# Side-chain replacements in a minibinder against a Panacibacter DUF922 protein

The target is a DUF922 domain-containing protein from Panacibacter: MKKAFIIISIIFSILPHKIFCQDTINWRPSYKLTWQDFRAKPDEASEFGALSDCSISYSFIYKDDSLSFKIASLFTRSKSWLKFRDDTILLKHEQGHFDINELFTRKLKKAFKAYSFNPVSVNKDLEAIFNKVWEEKKAFDARYDKETDHSINKAKQLEWSEMIATELNDLNEFK

The starting minibinder has 69 residues: MSDADVVEIERDGPPDENARAFFDLVREAIADGAPVRAQITLDDPTDPRDDEPVFVRARIRVERLPDDD

A model of the two together, with the target as the first chain:
Amino acid sequence: MKKAFIIISIIFSILPHKIFCQDTINWRPSYKLTWQDFRAKPDEASEFGALSDCSISYSFIYKDDSLSFKIASLFTRSKSWLKFRDDTILLKHEQGHFDINELFTRKLKKAFKAYSFNPVSVNKDLEAIFNKVWEEKKAFDARYDKETDHSINKAKQLEWSEMIATELNDLNEFK
Amino acid sequence: MSDADVVEIERDGPPDENARAFFDLVREAIADGAPVRAQITLDDPTDPRDDEPVFVRARIRVERLPDDD
Repeated sequence: MKKAFIIISIIFSILPHKIFCQDTINWRPSYKLTWQDFRAKPDEASEFGALSDCSISYSFIYKDDSLSFKIASLFTRSKSWLKFRDDTILLKHEQGHFDINELFTRKLKKAFKAYSFNPVSVNKDLEAIFNKVWEEKKAFDARYDKETDHSINKAKQLEWSEMIATELNDLNEFK
Repeated sequence: MSDADVVEIERDGPPDENARAFFDLVREAIADGAPVRAQITLDDPTDPRDDEPVFVRARIRVERLPDDD
């Protein structure tokens, strides 16, 4: 049984994952976005150089009066675009958006894990937790874009990239 | 065993209204005691204007699972 588990792990490590073919990818600490992750036709009418289509997905299984959940930070390649594929600061800025999405995914996991289960009010309580964390994420995203001037302020971009990395590390147990 | 029952919804709206719709569907699905798998994905494409109303796409799937399979 343990030998079969080891063989399965080796096969997963050797076989090329279909990560390049996947349209929606999970955030991972080992993977940074590249130009090939932005596959939508750029919106030439937009005044901005990029759009990252990030999302948060959460799932529960309700069974035997218990609830389990999983939450994931996602990036959708077919809905994300870049106008300038030689602007490495712009690419780092878009990575920052995906990192913020992961940061708030971790904050949501932390809040749900800390939640004291109440079977009478659980749906209302989970809804309230979700709405609070979402409002915090929108404010954080807005500050990010405002202070970095959408990647144009390079000094602020560096400061934010370092701050986001620090906050992700502080929540590493919720990855 | 009854047939698998799946509800899939895509909607645009404020995040709090999308969450409300999701949890209402979950509540209905668990009412008969069968196991339920429920998922919501909220899209948040980057929007450089911070003064616009927030409307997000939600993709919701609620699935009643068979007990004895």

The binder's second strand pairs with a target strand through backbone hydrogen bonds to Ile56, Tyr58, Phe60 and Tyr62, and the following loop extends the pairing to target Cys54 and Ser52. Alongside, the binder's first helix covers target Phe60 and a helical face bearing Asn123, Leu126, Glu127, Phe130 and Trp134.

All structures and binding changes here are computed, with nothing measured at the bench. Each design is made from, and compared with, the best so far, called the template.

## Design 1: V26I and D47N

Checked in silico, V26I with D47N looks like an upgrade. In the binder's helix, Val26 rests on target Phe60, whereas Ile26 only grazes target Asn123. In the loop, Asp47 has no steady partner and Asn47 just brushes target Phe48. Some packing elsewhere is lost, so the contacts do not explain the gain. Both replacements enter the template.

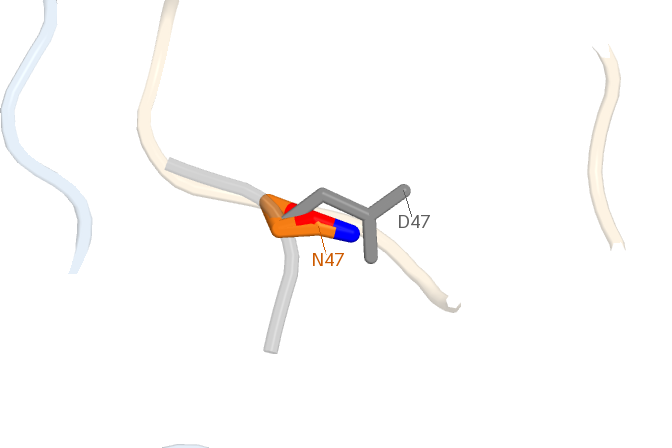
D47N, with the old side chain gray and the new one orange; target residues, blue in other close-ups, are too distant to be drawn. These views use one predicted model apiece and draw its polar contacts as dashes; only those that persist from model to model count as bonds in the text.

## Design 2: R27Q and D43Q

Carrying R27Q and D43Q, the binder is predicted to hold the target about as well as the template does. Helix residue Gln27 hydrogen-bonds to target Asn123, which the arginine hardly reaches. On the strand, Gln43 turns a like-charge approach to target Asp53 into a hydrogen bond. These bonds may do little more than replace bonds to water. Neither replacement is kept.

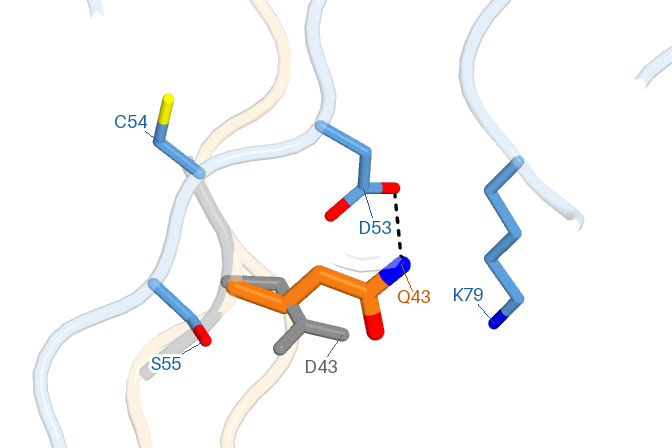
D43Q beside target Asp53, Cys54, Ser55 and Lys79.

## Design 3: A19E and F23L

The A19E and F23L variant is expected to associate far less readily than the template. Binder Phe23 spans target Phe60, Asn123, Leu126 and Glu127, while Leu23 retains only the last two. Binder Glu19 puts a charged side chain against target Tyr58 and Phe130, where alanine offers Phe130 a methyl group. Lost packing and a poorly solvated charge could both contribute. The template stands.

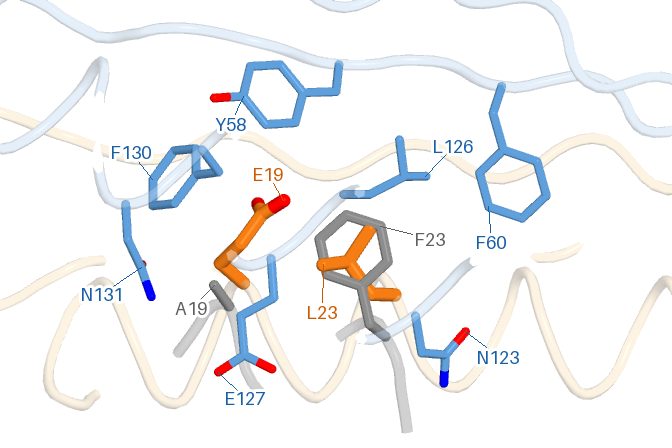
F23L and A19E among target Tyr58, Phe60, Asn123, Leu126, Glu127, Phe130 and Asn131.

## Design 4: R20L and F22H

With R20L and F22H, the modelled grip loosens sharply. Binder Leu20 gives up the salt bridge to target Glu127 and adds packing on Phe130. Binder His22 still meets target Phe60 and hydrogen-bonds to Tyr58, and the pose shifts. A polar ring may suit this aromatic patch poorly, although this design cannot separate the two helix replacements. Both are dropped.

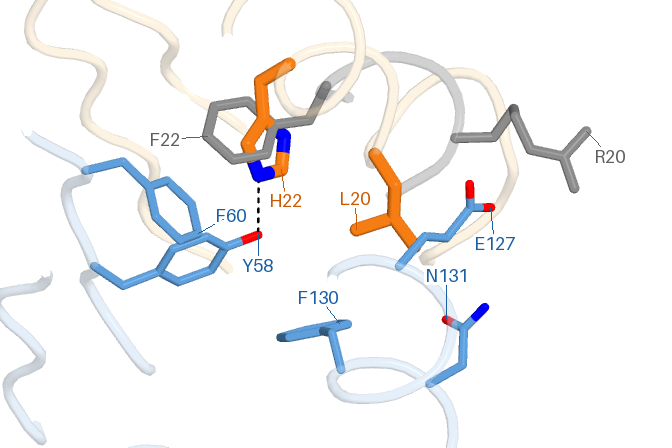
R20L and F22H with target Tyr58, Phe60, Glu127, Phe130 and Asn131.

## Design 5: F23Y and L42Y

By computation, F23Y with L42Y is a large downgrade. Binder Tyr23 keeps target Phe60 and Asn123 but loses Leu126 and Glu127. On the strand, Tyr42 preserves the leucine's backbone pairing and its contacts with target Phe130 and Trp134, adding Tyr58. This largely hydrophobic region may have little room for extra bulk or hydroxyl groups. The template is unchanged.

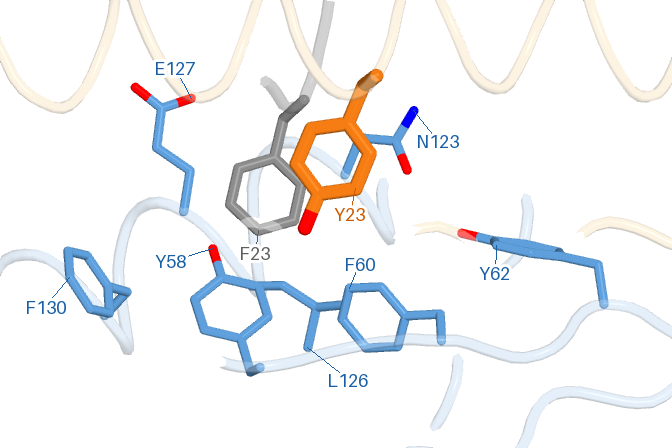
F23Y among target Tyr58, Phe60, Tyr62, Asn123, Leu126, Glu127 and Phe130.

## Design 6: R37W and D69Q

With R37W and D69Q, the predicted interaction roughly matches the template's. Strand residue Trp37 lies against target Ile61, which the arginine only skims, and the binder's terminal Gln69 makes a new, glancing approach to target Lys63. The added contact is perhaps too peripheral to matter, and neither replacement goes forward.

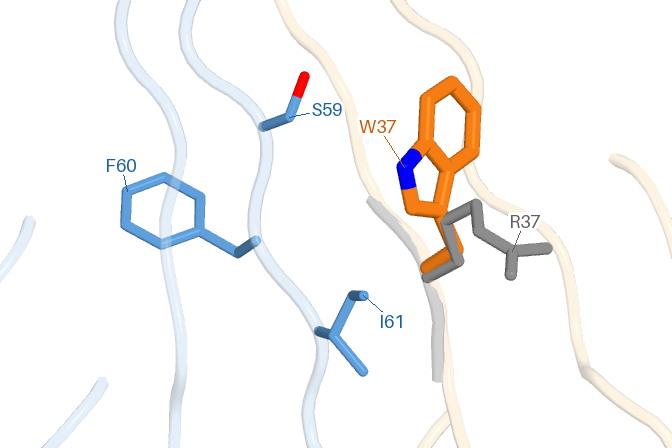
R37W beside target Ser59, Phe60 and Ile61.

## Design 7: A19V and D44N

The A19V and D44N variant is predicted to associate less readily. In the loop, Asn44 keeps the backbone bond to target Cys54 and hydrogen-bonds to Asp141, but forfeits salt bridges to Lys137 and Lys138. The branched Val19 reaches target Glu127 as well as Phe130, while binder Phe23 leaves target Phe60. Either lost charge pairing or crowding under the helix could be responsible. Neither is retained.

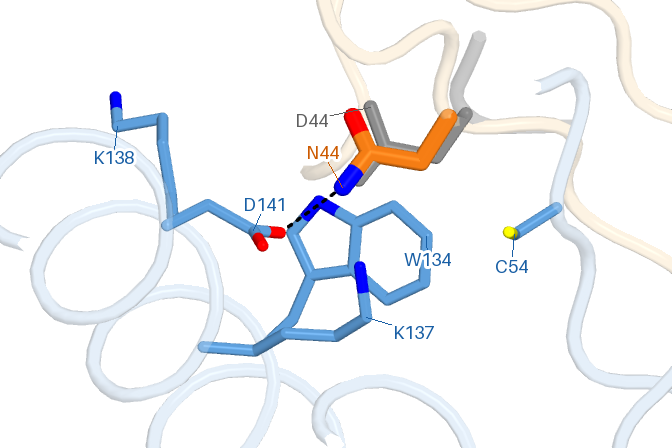
D44N with target Cys54, Trp134, Lys137, Lys138 and Asp141.

## Design 8: A19T and N47Y

The computed grip of the A19T and N47Y variant loosens. Binder Tyr47 settles on target Phe48 and Leu51, where asparagine makes almost no contact. Binder Thr19, like valine, touches target Glu127 and Phe130, which suggests that a branched side chain fits poorly here, though the tyrosine may share the cost. The template stays.

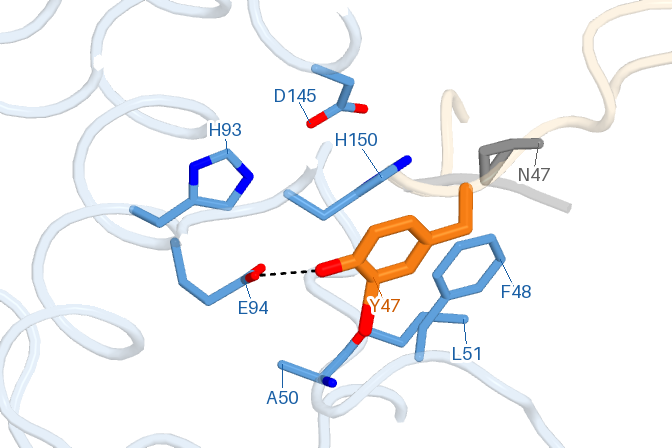
N47Y with target Phe48, Ala50, Leu51, His93, Glu94, Asp145 and His150.

## Design 9: A19G and A38Y

In the model, A19G with A38Y looks like a step down. Binder Gly19 all but loses target Phe130, and glycine generally destabilizes a helix. Strand residue Tyr38 keeps the backbone bond to target Phe60, but its ring finds no steady target contact. Either replacement could account for the decline, and both are set aside.

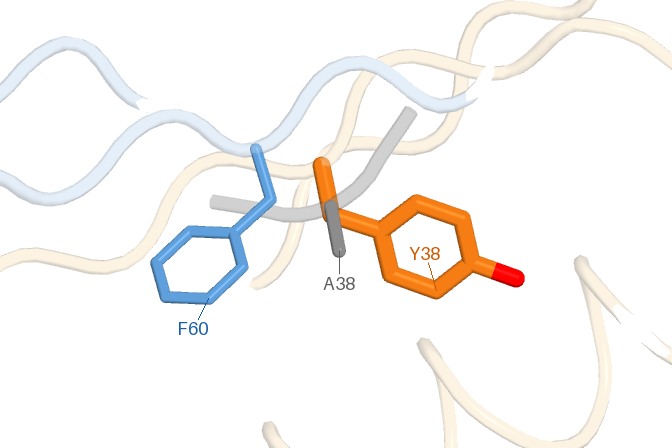
A38Y beside target Phe60.

## Design 10: D5S and R20A

Carrying D5S and R20A, the binder is expected to bind about as strongly as the template. Binder position 5 has no steady target contact with either side chain. Ala20 loses the salt bridge and most of the packing with target Glu127, so that pairing appears dispensable. This points to His22, or the leucine itself, as the trouble in design 4. The template remains as it is.

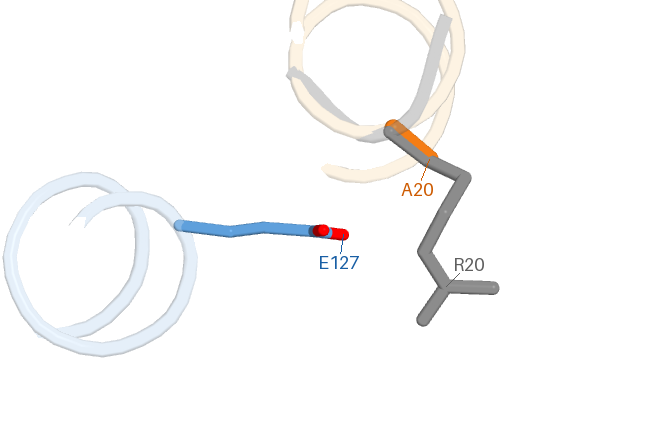
R20A beside target Glu127.

## Design 11: R27Q and A38R

The R27Q and A38R variant is modelled as associating less readily. Binder Gln27 gains hydrogen bonds to the backbone of target Pro119 and Asn123, while Arg38 adds nothing to the existing backbone bond with target Phe60. Since R27Q is tolerated in design 2, Arg38 is the likelier cause, perhaps because it is too bulky, as tyrosine may be. Neither is kept.

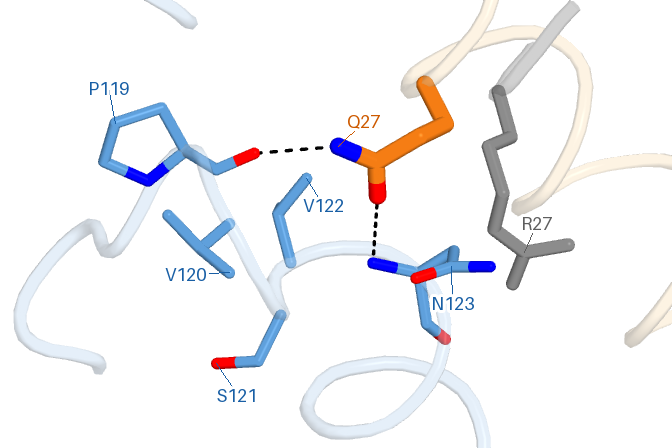
R27Q with target Pro119, Val120, Ser121, Val122 and Asn123.

## Design 12: D43T and D44W

With D43T and D44W, the predicted grip neither tightens nor loosens. Binder Thr43 sheds the like-charge approach to target Asp53 and touches Ser55. Binder Trp44 loses the lysine salt bridges but keeps target Cys54 and Trp134 and adds Ile56, in a shifted pose. New packing and reduced repulsion may offset the lost charge pairs. The template holds.

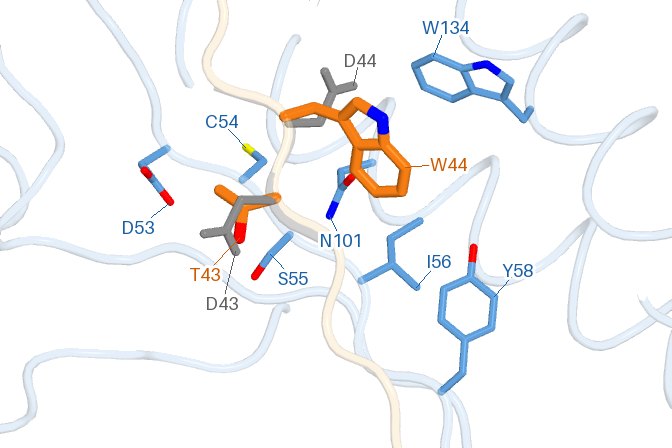
D44W and D43T with target Asp53, Cys54, Ser55, Ile56, Tyr58, Asn101 and Trp134.

## Design 13: Q39D and T46S

Tested computationally, Q39D with T46S looks like an improvement. Strand residue Asp39 hydrogen-bonds to target Ser59, which the glutamine scarcely touches. Loop residue Ser46 preserves the threonine's contacts with target Ser52 and His97. Binder Thr41 loses its bond to target Ser57, while the helix gains contacts that also appear in weaker-predicted designs. The Ser59 bond is a plausible contributor, but neither replacement is tested alone. Both join the template.

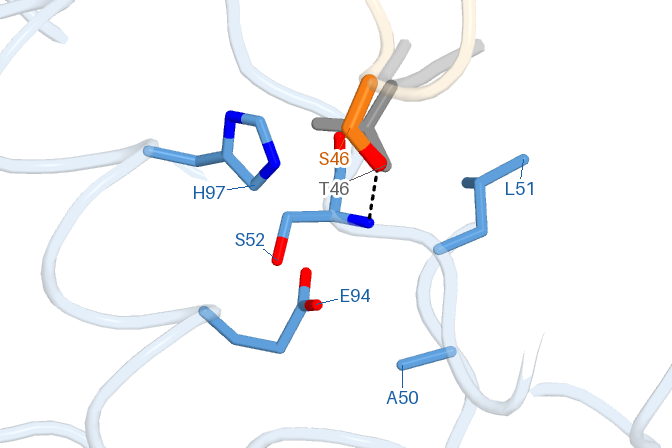
T46S with target Ala50, Leu51, Ser52, Glu94 and His97.

## Design 14: V36L and D44G

Bearing V36L and D44G, the binder forms a weaker predicted interaction than the new template. Strand residue Leu36 adds packing to its backbone bond with target Tyr62. Gly44, however, loses the backbone bond to target Cys54, the packing on Trp134 and the salt bridge to Lys137, and binder Ser46 loses its backbone pairing with target Ser52. Glycine probably leaves this loop too flexible. Both replacements are discarded.

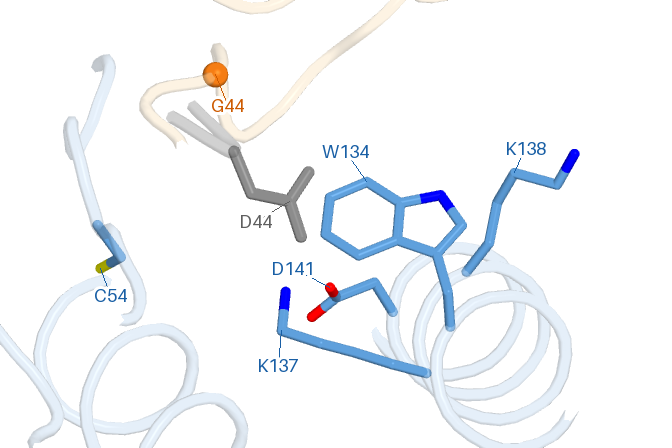
D44G with target Cys54, Trp134, Lys137, Lys138 and Asp141.

## Design 15: D16E and I40L

The D16E and I40L variant is expected to associate more readily. In the helix, Asp16 only brushes target Phe130 and Asn131, whereas the longer Glu16 forms a salt bridge with Lys138. Strand residue Leu40 keeps the isoleucine's backbone bond and packing with target Tyr58. The salt bridge is the visible gain, though a better fit of leucine may also count. This design becomes the template.

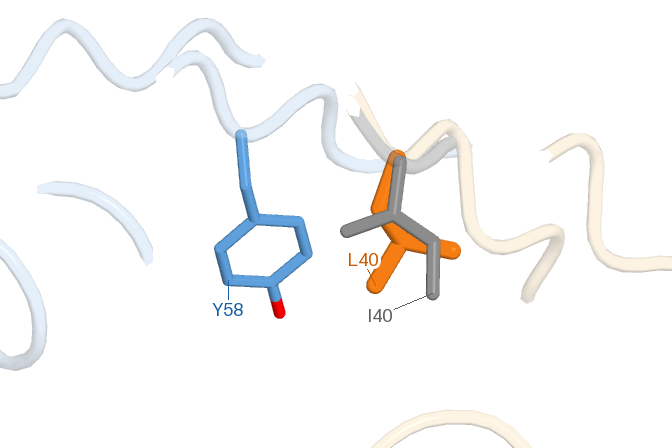
I40L beside target Tyr58.

## Design 16: A34K and P35A

With A34K and P35A, the modelled grip is essentially unchanged. In the loop before the binder's pairing strand, Lys34 grazes target Tyr62 just as alanine does, and Ala35 takes over the proline's contact with target Lys63. The proline ring seems unnecessary here. Neither replacement is adopted.

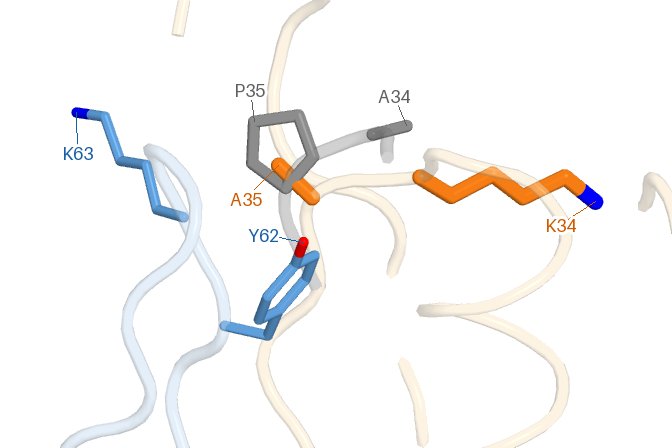
P35A and A34K beside target Tyr62 and Lys63.

## Design 17: F22I and A34K

In silico, F22I with A34K looks like a downgrade. Binder Ile22 hardly reaches target Phe60, against which the phenylalanine lies, and binder Glu16 loses its salt bridge. Lys34 again only skims target Tyr62 and is tolerated in design 16, so the missing aromatic ring is the likelier cause. The template is retained.

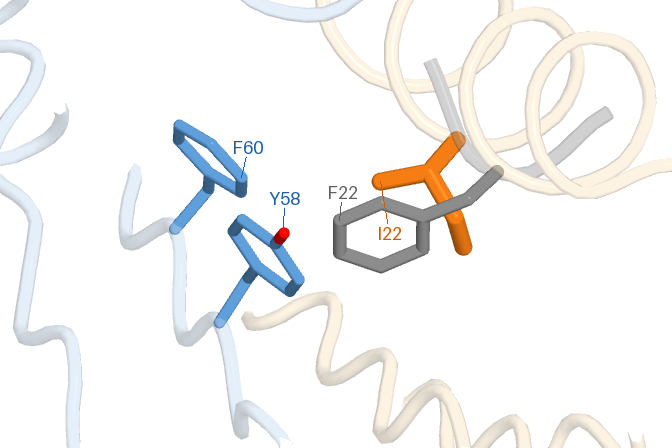
F22I beside target Tyr58 and Phe60.

## The best design

Design 15 is the best overall, with far better predicted binding than the start. It carries D16E, V26I, Q39D, I40L, T46S and D47N: MSDADVVEIERDGPPEENARAFFDLIREAIADGAPVRADLTLDDPSNPRDDEPVFVRARIRVERLPDDD

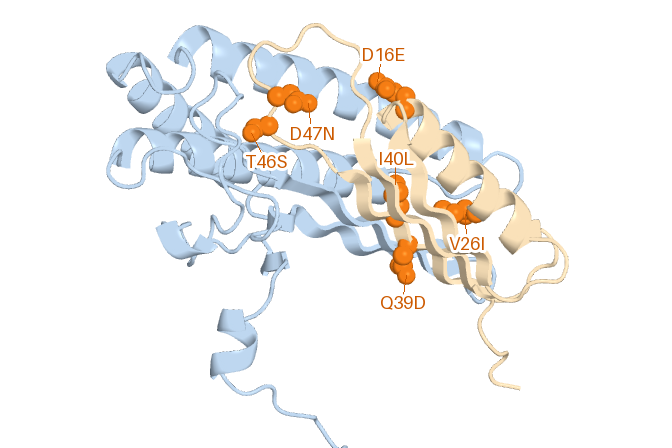
The whole final complex, with the target pale blue, the binder pale orange and the side chains that differ from the start as orange spheres.

## What this target wants from a binder

The predictions favor continuous backbone pairing, with binder positions 36, 38, 40, 42, 44 and 46 running along the target from Tyr62 to Ser52. On that framework, binder Leu40 covers target Tyr58, Leu42 meets target Phe130 and Trp134, and Asp39 offers a short hydrogen-bonding side chain to target Ser59. Binder position 44 accepts aspartate, paired with target Lys137, or tryptophan when accompanied by Thr43.

On the binder's helix, the predictions favor phenylalanine at 22 against target Phe60, another at 23 bridging the target's strand and helix, and alanine at 19 against target Phe130. Glutamate at 16 is long enough to reach target Lys138, and in the best design Ile26 also rests on target Phe60.

The predictions argue against replacing either binder phenylalanine, making position 19 larger or smaller, putting bulky residues at 38 or tyrosine at 42, and using glycine or asparagine at 44. Because the replacements come in pairs, each of these preferences is an inference. The tolerated changes at binder positions 20, 27, 34, 35, 37 and 43 suggest that gaining or losing a contact at the rim often counts for little in predicted binding.